# Designing a minibinder against Thermotoga tartrate dehydratase

Target, tartrate dehydratase from Thermotoga: MIFLIVLKYPVSLNVIRKLKTGDVVYYTGKIVVMDRSVVDILEKYERYEGTKLYDLTGEIVVLGTFRKNKLQFQEMTEELLERLFLLGVNGVILERVRPFSATKRFSRVLFEPLEEIRGTRRVIYKTPDSKKLEELEVEKLVLRVVQDSSGKVYSKV

Starting binder: DVREIVRRELDELERLIKQGSKVVEYRGRRVPLSDLADVVIAAALIRLSRARERGADFDTSPEVERIEAVERAGREVLERLQ

Predicted structure:
Amino acid sequence: MIFLIVLKYPVSLNVIRKLKTGDVVYYTGKIVVMDRSVVDILEKYERYEGTKLYDLTGEIVVLGTFRKNKLQFQEMTEELLERLFLLGVNGVILERVRPFSATKRFSRVLFEPLEEIRGTRRVIYKTPDSKKLEELEVEKLVLRVVQDSSGKVYSKV
Amino acid sequence: DVREIVRRELDELERLIKQGSKVVEYRGRRVPLSDLADVVIAAALIRLSRARERGADFDTSPEVERIEAVERAGREVLERLQ
């Protein structure tokens, strides 16, 4: 039997913590798409100003850029994933997922897209060298939970 | 008034750039000029972008041109000090 899991923005931590590895979800709502250099800027701003320039709390995030209307994912590291969770991110979508320990430490999840990510784009910020922070509205985007909040990793052997 | 806020922030950054040092005093701390420039410019661009989302119909081209000029000035100082 195939169980349909429907997620709608905003996705609370309670919902995030119920997701299990292997779950397939249909997500509707906002995804934040940003270049890795924007993470540095958001952290610097909070350090020097004491407030958030752009609040990532509760968001679903992709690190990447659009080239010719196709989303190109940036490589994730353990350190960078931890920084995203410290900024309040609830879940991260990755194209090629290897195990990370931060999901358990922060009770958060990782997704893999099961289809090309498409939606309505809105550019929030562009650096002088054209690095972007964007909001993407998606409808019924098909995602798989590949690492859950207990740290269990999805294996397709 | 978002344009006035942006102008004041850029005035402060420009003043700090004119000190000609790679580290400046900002709100009681010594901060790398490159970090401060990144932060102030990003904040200015986000403020202008959000105003347009809310339906503001004023022209922001002067502020955008100023941001570009201030960014260039900061880069020139940092390159000279390398």

All structures and binding effects described here are computed, not measured.

## 1. Leu45→Ala and Ser49→Gln

Introduced into the starting binder, our first template, Leu45→Ala and Ser49→Gln produce a predicted loss in binding. Both sit on helix 2, facing a target strand. Alanine still touches target Tyr125, with less surface to offer. Gln49 rests against target Ile124 but lacks serine's hydrogen bond to that residue's backbone, and binder Glu71 leaves target Pro128. Either mutation could be responsible, and neither is kept.

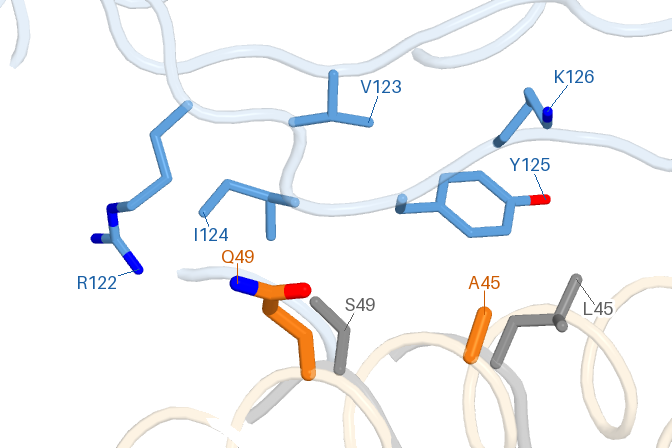
Ser49→Gln and Leu45→Ala beside target Ile124 and Tyr125, with old side chains gray, new ones orange and target residues blue. The close-ups each come from a single predicted structure, whose polar contacts are dashed; some don't hold up in repeat predictions, and the text doesn't count them.

## 2. Asp35→Tyr and Ala43→Ile

If Asp35→Tyr and Ala43→Ile are introduced, the predicted verdict is severe impairment. In the template, Asp35 on helix 2 forms a salt bridge with target Lys44 and a hydrogen bond with Tyr48, while Ala43 grazes target Tyr45 and Leu53. This candidate has no reliable docked structure, so lost charge pairing and crowding are only possible explanations. The template stands.

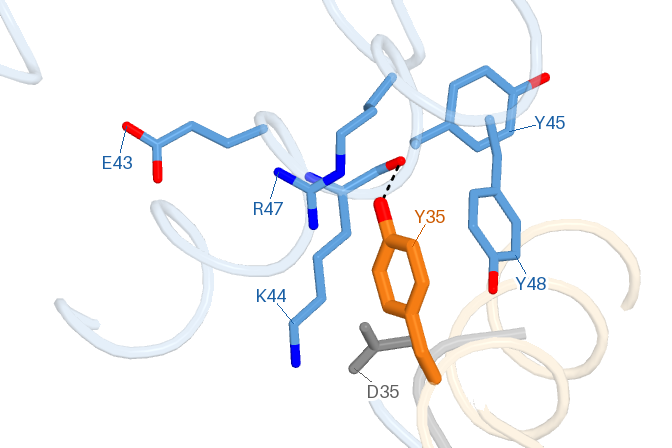
Asp35→Tyr near target Lys44 and Tyr48.

## 3. Ile5→Arg

Here we model Ile5→Arg, and it appears to enhance binding. Neither side chain at this helix 1 position makes a persistent contact with the target, so the interface does not explain the gain. An effect on the binder's own fold or charge is conceivable. This candidate becomes the template.

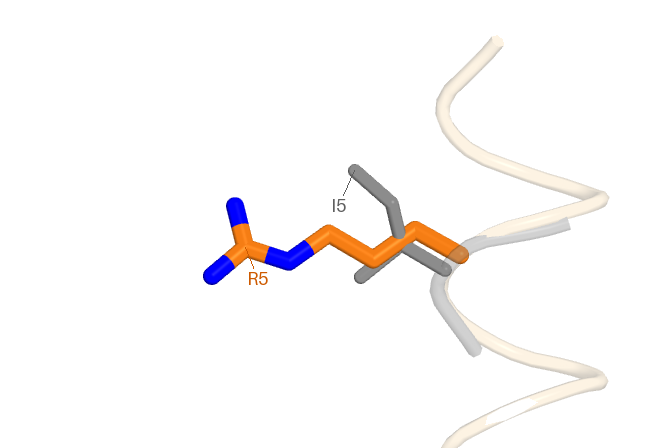
Ile5→Arg, with no target residue near enough to draw.

## 4. Arg27→Lys

For Arg27→Lys, the computed effect on binding is essentially null. This loop residue forms a salt bridge with target Glu49, and lysine preserves it. That suggests the positive charge matters more than which group carries it. The template keeps arginine.

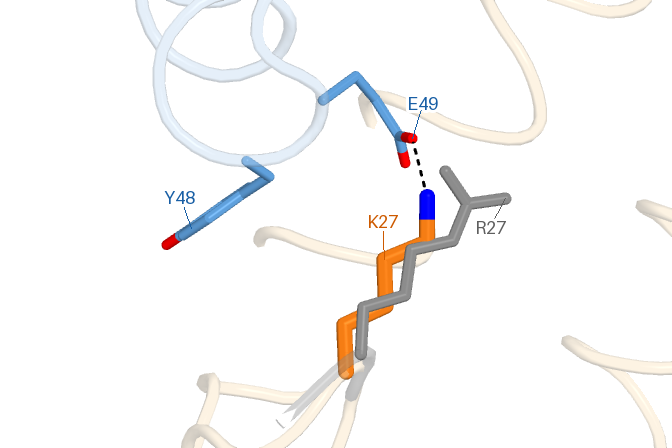
Arg27→Lys beside target Tyr48 and Glu49.

## 5. Ser49→Leu and Glu53→Gln

Put simply, Ser49→Leu and Glu53→Gln are predicted to make the binder stick much less tightly. Leu49 packs against target Tyr125 but cannot make serine's hydrogen bond to the Ile124 backbone. Gln53, a turn along helix 2, stays against target Arg122 but trades the salt bridge for a hydrogen bond to the Val123 backbone. New packing of binder Ile41 on target Pro128, and of binder Leu45 on target Thr127, apparently cannot compensate. Both mutations are dropped.

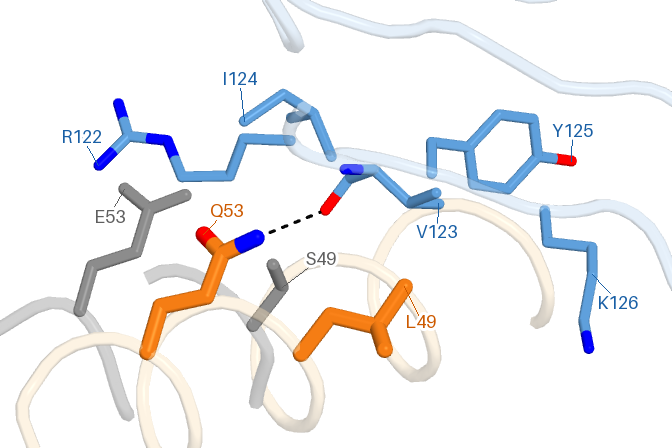
Glu53→Gln and Ser49→Leu along the target stretch from Arg122 to Lys126.

## 6. Arg27→Ile and Arg50→Ile

If the binder undergoes Arg27→Ile and Arg50→Ile, its complex is expected to form less readily. Ile27 only brushes target Glu49, with no charge for a salt bridge. On helix 2, Arg50 had marginal contact with target Leu53 and Tyr54, and isoleucine has no lasting contact at all. Although binder Ile46 gains packing on target Ile124, the lost salt bridge plausibly weighs more. The template is unchanged.

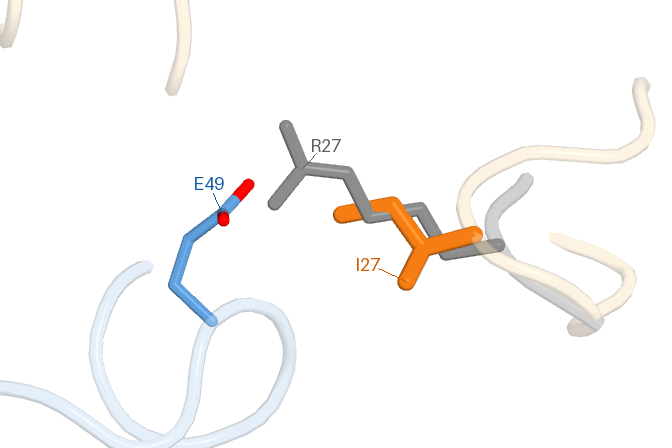
Arg27→Ile beside target Glu49.

## 7. Arg50→Leu

Introduced into the template, Arg50→Leu produces a predicted gain in binding. Where arginine skimmed the surface, leucine packs against target Tyr54 and Ile124. Isoleucine did not, so shape probably matters as well as hydrophobicity. Elsewhere, binder Tyr26 and Val39 settle against target Tyr48, while binder Asp35 loses its hydrogen bond to that tyrosine and binder Asp38 its salt bridge to target Lys44. This is the new template.

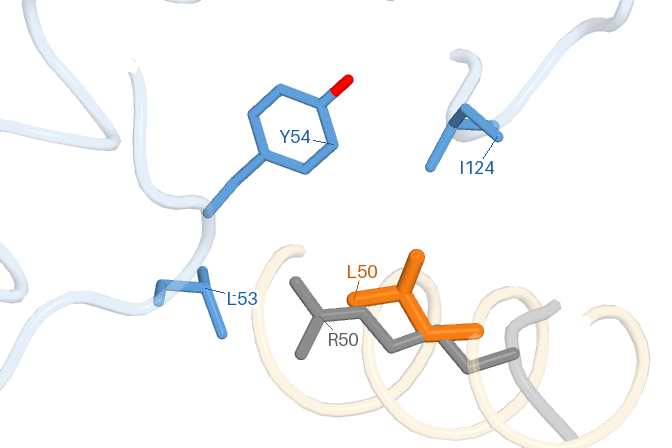
Arg50→Leu among target Leu53, Tyr54 and Ile124.

## 8. Ala43→Phe and Glu53→Leu

With Ala43→Phe and Glu53→Leu, the predicted verdict is no real change. Phe43 packs against target Tyr45 and Leu53, as alanine now does in the template. The binder's new Leu53 loses the salt bridge to target Arg122, but also removes a negative charge near target Glu135. Binder Asp35 and Asp38 recover their polar contacts, while binder Tyr26 and Val39 leave target Tyr48 and binder Arg47 loses a hydrogen bond to target Tyr45. Gains and losses may cancel, and the template stays.

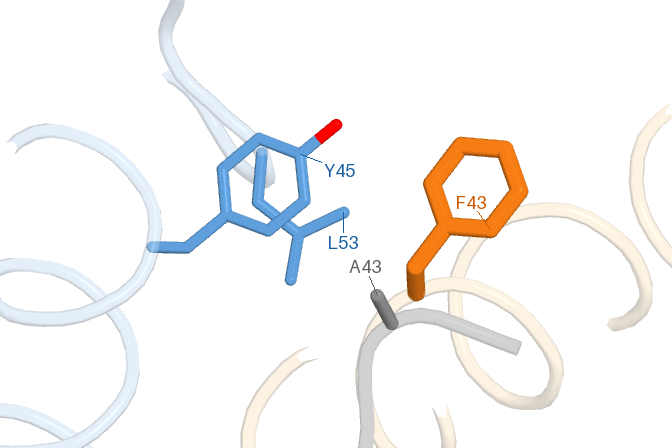
Ala43→Phe next to target Tyr45 and Leu53.

## 9. Arg47→Phe, Ser49→Lys and Leu50→Arg

We next model Arg47→Phe, Ser49→Lys and Leu50→Arg, all on helix 2, and together they appear to enhance binding. Phe47 exchanges the hydrogen bond to target Tyr45 for hydrophobic packing on target Leu53. Lys49 still packs on target Ile124 and shifts the backbone hydrogen bond to Val123, despite approaching the like-charged Arg122. The restored Arg50 gives up leucine's packing but now hydrogen-bonds to the backbone of target Leu53.

Binder Glu53 no longer packs on target Arg122 or lies near Glu135. No single mutation can be credited, and all three enter the template.

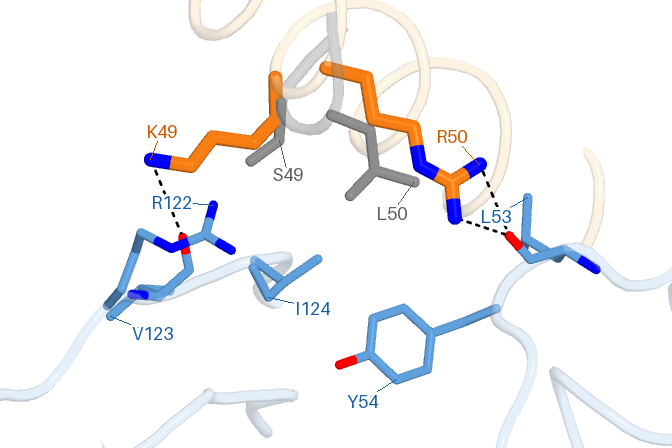
Ser49→Lys and Leu50→Arg with target Leu53, Tyr54, Arg122, Val123 and Ile124.

## 10. Ala37→Tyr and Glu79→Ala

The computed effect of Ala37→Tyr and Glu79→Ala is about neutral. Neither position, on helices 2 and 3 respectively, engages the target before or after. The shifts elsewhere are mixed: binder Asp35 regains its hydrogen bond to target Tyr48 and binder Asp38 pairs with target Lys131, but binder Val39 leaves Tyr48 and binder Glu71 nears the like-charged target Asp129. Neither mutation is retained.

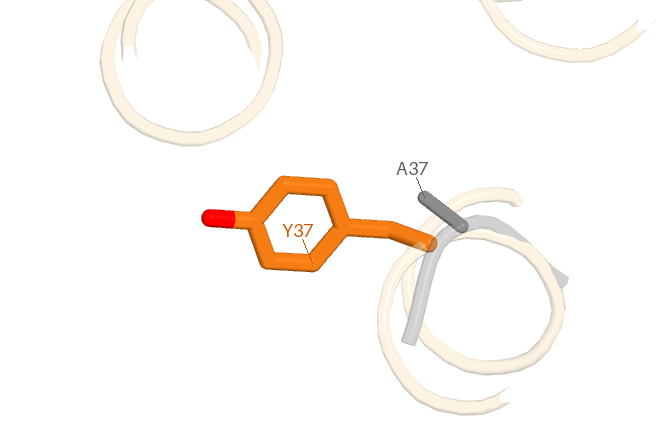
Ala37→Tyr, with no target residue close enough to show.

## 11. Lys18→Ala

Lys18→Ala is predicted to leave the binder sticking about as before. Both lysine and alanine at this helix 1 position lack steady target contacts, so there is little to lose or gain. The template keeps lysine.

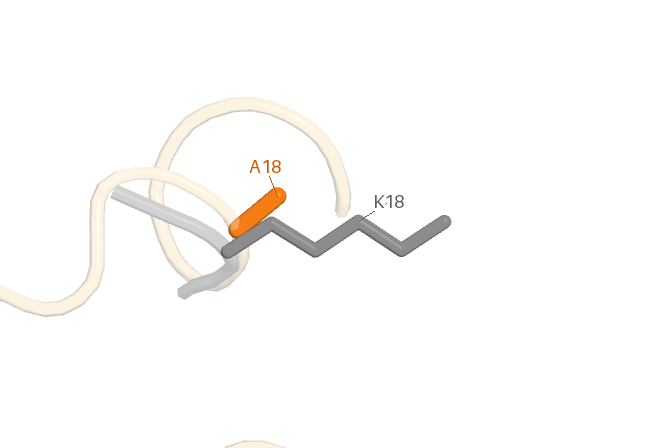
Lys18→Ala, with no target residue within drawing range.

## 12. Gly20→Gln, Ala37→Tyr and Phe47→Lys

If the binder undergoes Gly20→Gln, Ala37→Tyr and Phe47→Lys, the complex is expected to form far less readily. No trustworthy binding mode emerges. Only Phe47 had a steady contact, with target Leu53, and lysine is a poor substitute for its ring. Yet arginine was workable there earlier, and replacing the loop glycine could strain the fold. Tyr37, tolerated in candidate 10, is the least suspect. All three are discarded.

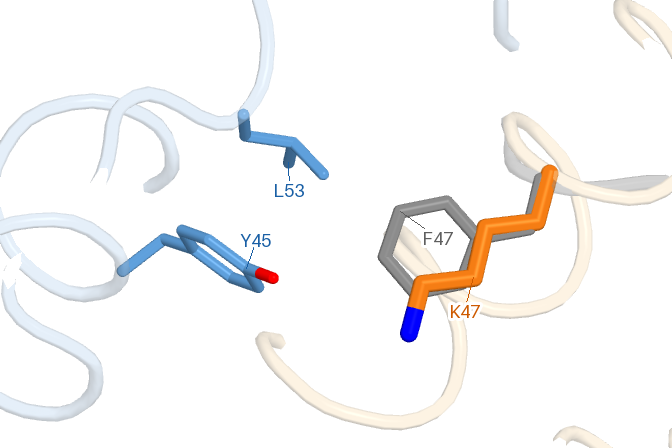
Phe47→Lys near target Tyr45 and Leu53.

## 13. Leu36→Asn

Placed in the template, Leu36→Asn produces a large predicted loss in binding. Leu36 hardly reaches target Tyr48, so that contact seems too slight to explain why the candidate cannot be docked convincingly. The leucine may instead support helix 2 within the binder, a job unsuited to a polar residue with low helix propensity. Leucine stays.

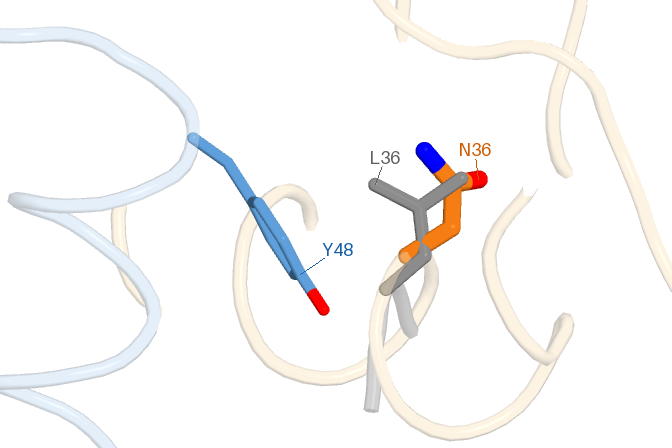
Leu36→Asn near target Tyr48.

## 14. Tyr26→Glu

If Tyr26→Glu is introduced, the computed verdict is severe impairment. Tyr26, on the binder's first strand, hydrogen-bonds to target Glu49. The candidate's placement is too uncertain to read contacts from, but glutamate would replace an aromatic hydrogen-bond donor with a negative charge facing another carboxylate. The template keeps tyrosine.

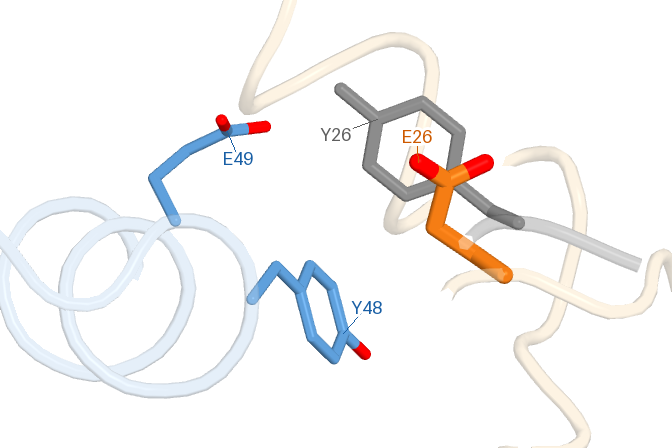
Tyr26→Glu beside target Tyr48 and Glu49.

## 15. Val39→Ile, Ala43→Leu and Ile46→Leu

Modeled together, Val39→Ile, Ala43→Leu and Ile46→Leu appear to impair binding greatly. These residues line the central face of helix 2: Val39 meets target Lys44, Tyr45 and Tyr48, Ala43 meets Tyr45 and Leu53, and Ile46 meets Leu53 and Tyr125. The replacements remain hydrophobic, yet no dependable complex results, which suggests a mismatch of shape. Bulk at binder position 43 is not a sufficient explanation, since phenylalanine fitted in candidate 8. The template stands.

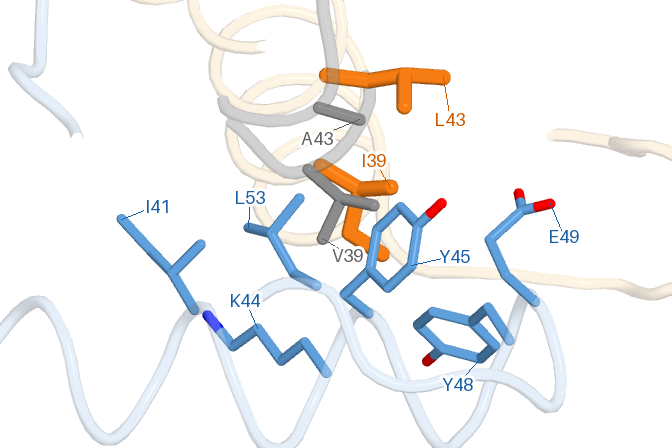
Val39→Ile and Ala43→Leu facing target Lys44, Tyr45, Tyr48 and Leu53.

## 16. Arg52→Lys and Glu63→Leu

For Arg52→Lys and Glu63→Leu, the computed effect on binding is favorable. Neither position, on helices 2 and 3 respectively, holds a target contact in either form. Elsewhere, binder Asp38 gains a salt bridge to target Lys131, binder Ile46 packs on target Ile124, and binder Glu68 packs on target Pro128. The benefit is presumably indirect, perhaps through a small adjustment of the helices. The pair joins the template.

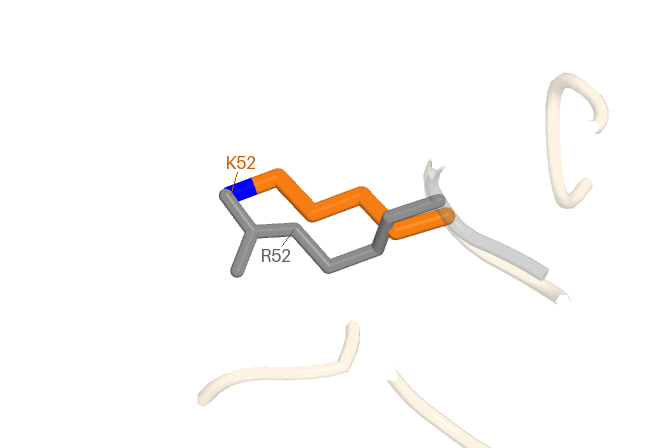
Arg52→Lys, with no target residue near enough to appear.

## 17. Arg27→Glu and Glu53→Asn

In short, Arg27→Glu and Glu53→Asn are predicted to make the binder stick far less tightly. Glu27 turns the salt bridge with target Glu49 into a meeting of like charges, and Asn53 loses hold of target Arg122. Binder Asp38 also switches from target Lys131 to Lys44, and binder Asp35 replaces Val39 against target Tyr48. Charge reversal is the stronger suspect, since candidate 8 tolerated losing the Arg122 bridge, but the mutations are not tested separately. Neither is kept.

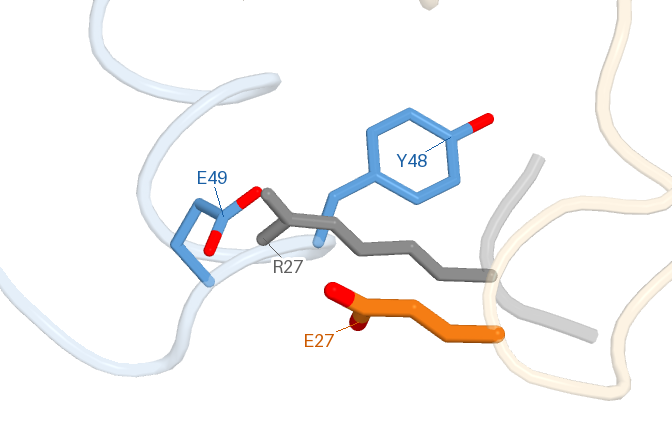
Arg27→Glu beside target Tyr48 and Glu49.

## The final design

Candidate 16 is the best overall, with a confidently modeled interface and predicted binding far better than at the start. It carries Ile5→Arg, Arg47→Phe, Ser49→Lys, Arg52→Lys and Glu63→Leu, with position 50 back at its original arginine.

Final binder: DVRERVRRELDELERLIKQGSKVVEYRGRRVPLSDLADVVIAAALIFLKRAKERGADFDTSPLVERIEAVERAGREVLERLQ

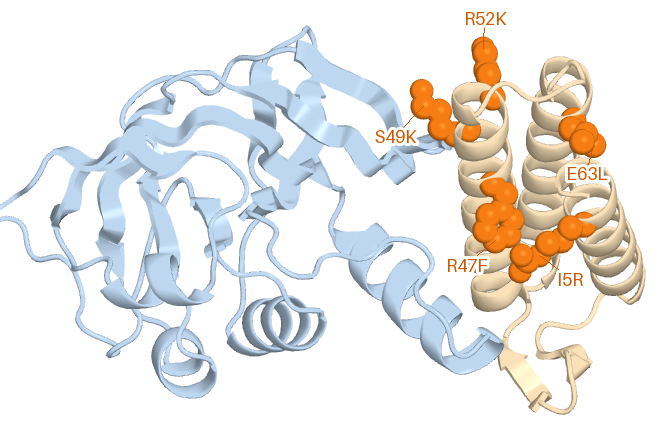
The final complex, with the target pale blue, the binder pale orange and side chains that differ from the start as orange spheres.

## What this target wants

The predictions favor a closely fitted hydrophobic face on binder helix 2. Val39, Ala42, Ala43, Leu45, Ile46 and Phe47 cover a target surface formed by Tyr45, Tyr48, Leu53, Ile124 and Tyr125. Even conservative substitutions are risky here when combined.

Around that face, they favor complementary polar groups: a donor such as Tyr26 and a positive charge at binder position 27 for target Glu49, and binder Asp35, Asp38 and Glu53 for target Lys44, Lys131 and Arg122, respectively. The last pairing appears negotiable. Binder Arg29 and Val31 cover target Tyr48.

At binder position 49, the better candidates have serine or lysine hydrogen-bonding to the target strand's backbone. Position 50 can use leucine for packing or arginine for a backbone hydrogen bond.

The predictions argue against acidic residues facing target Glu49 and against asparagine in place of binder Leu36. They also favor exploring beyond the interface, since mutations with no target contact can still improve computed binding.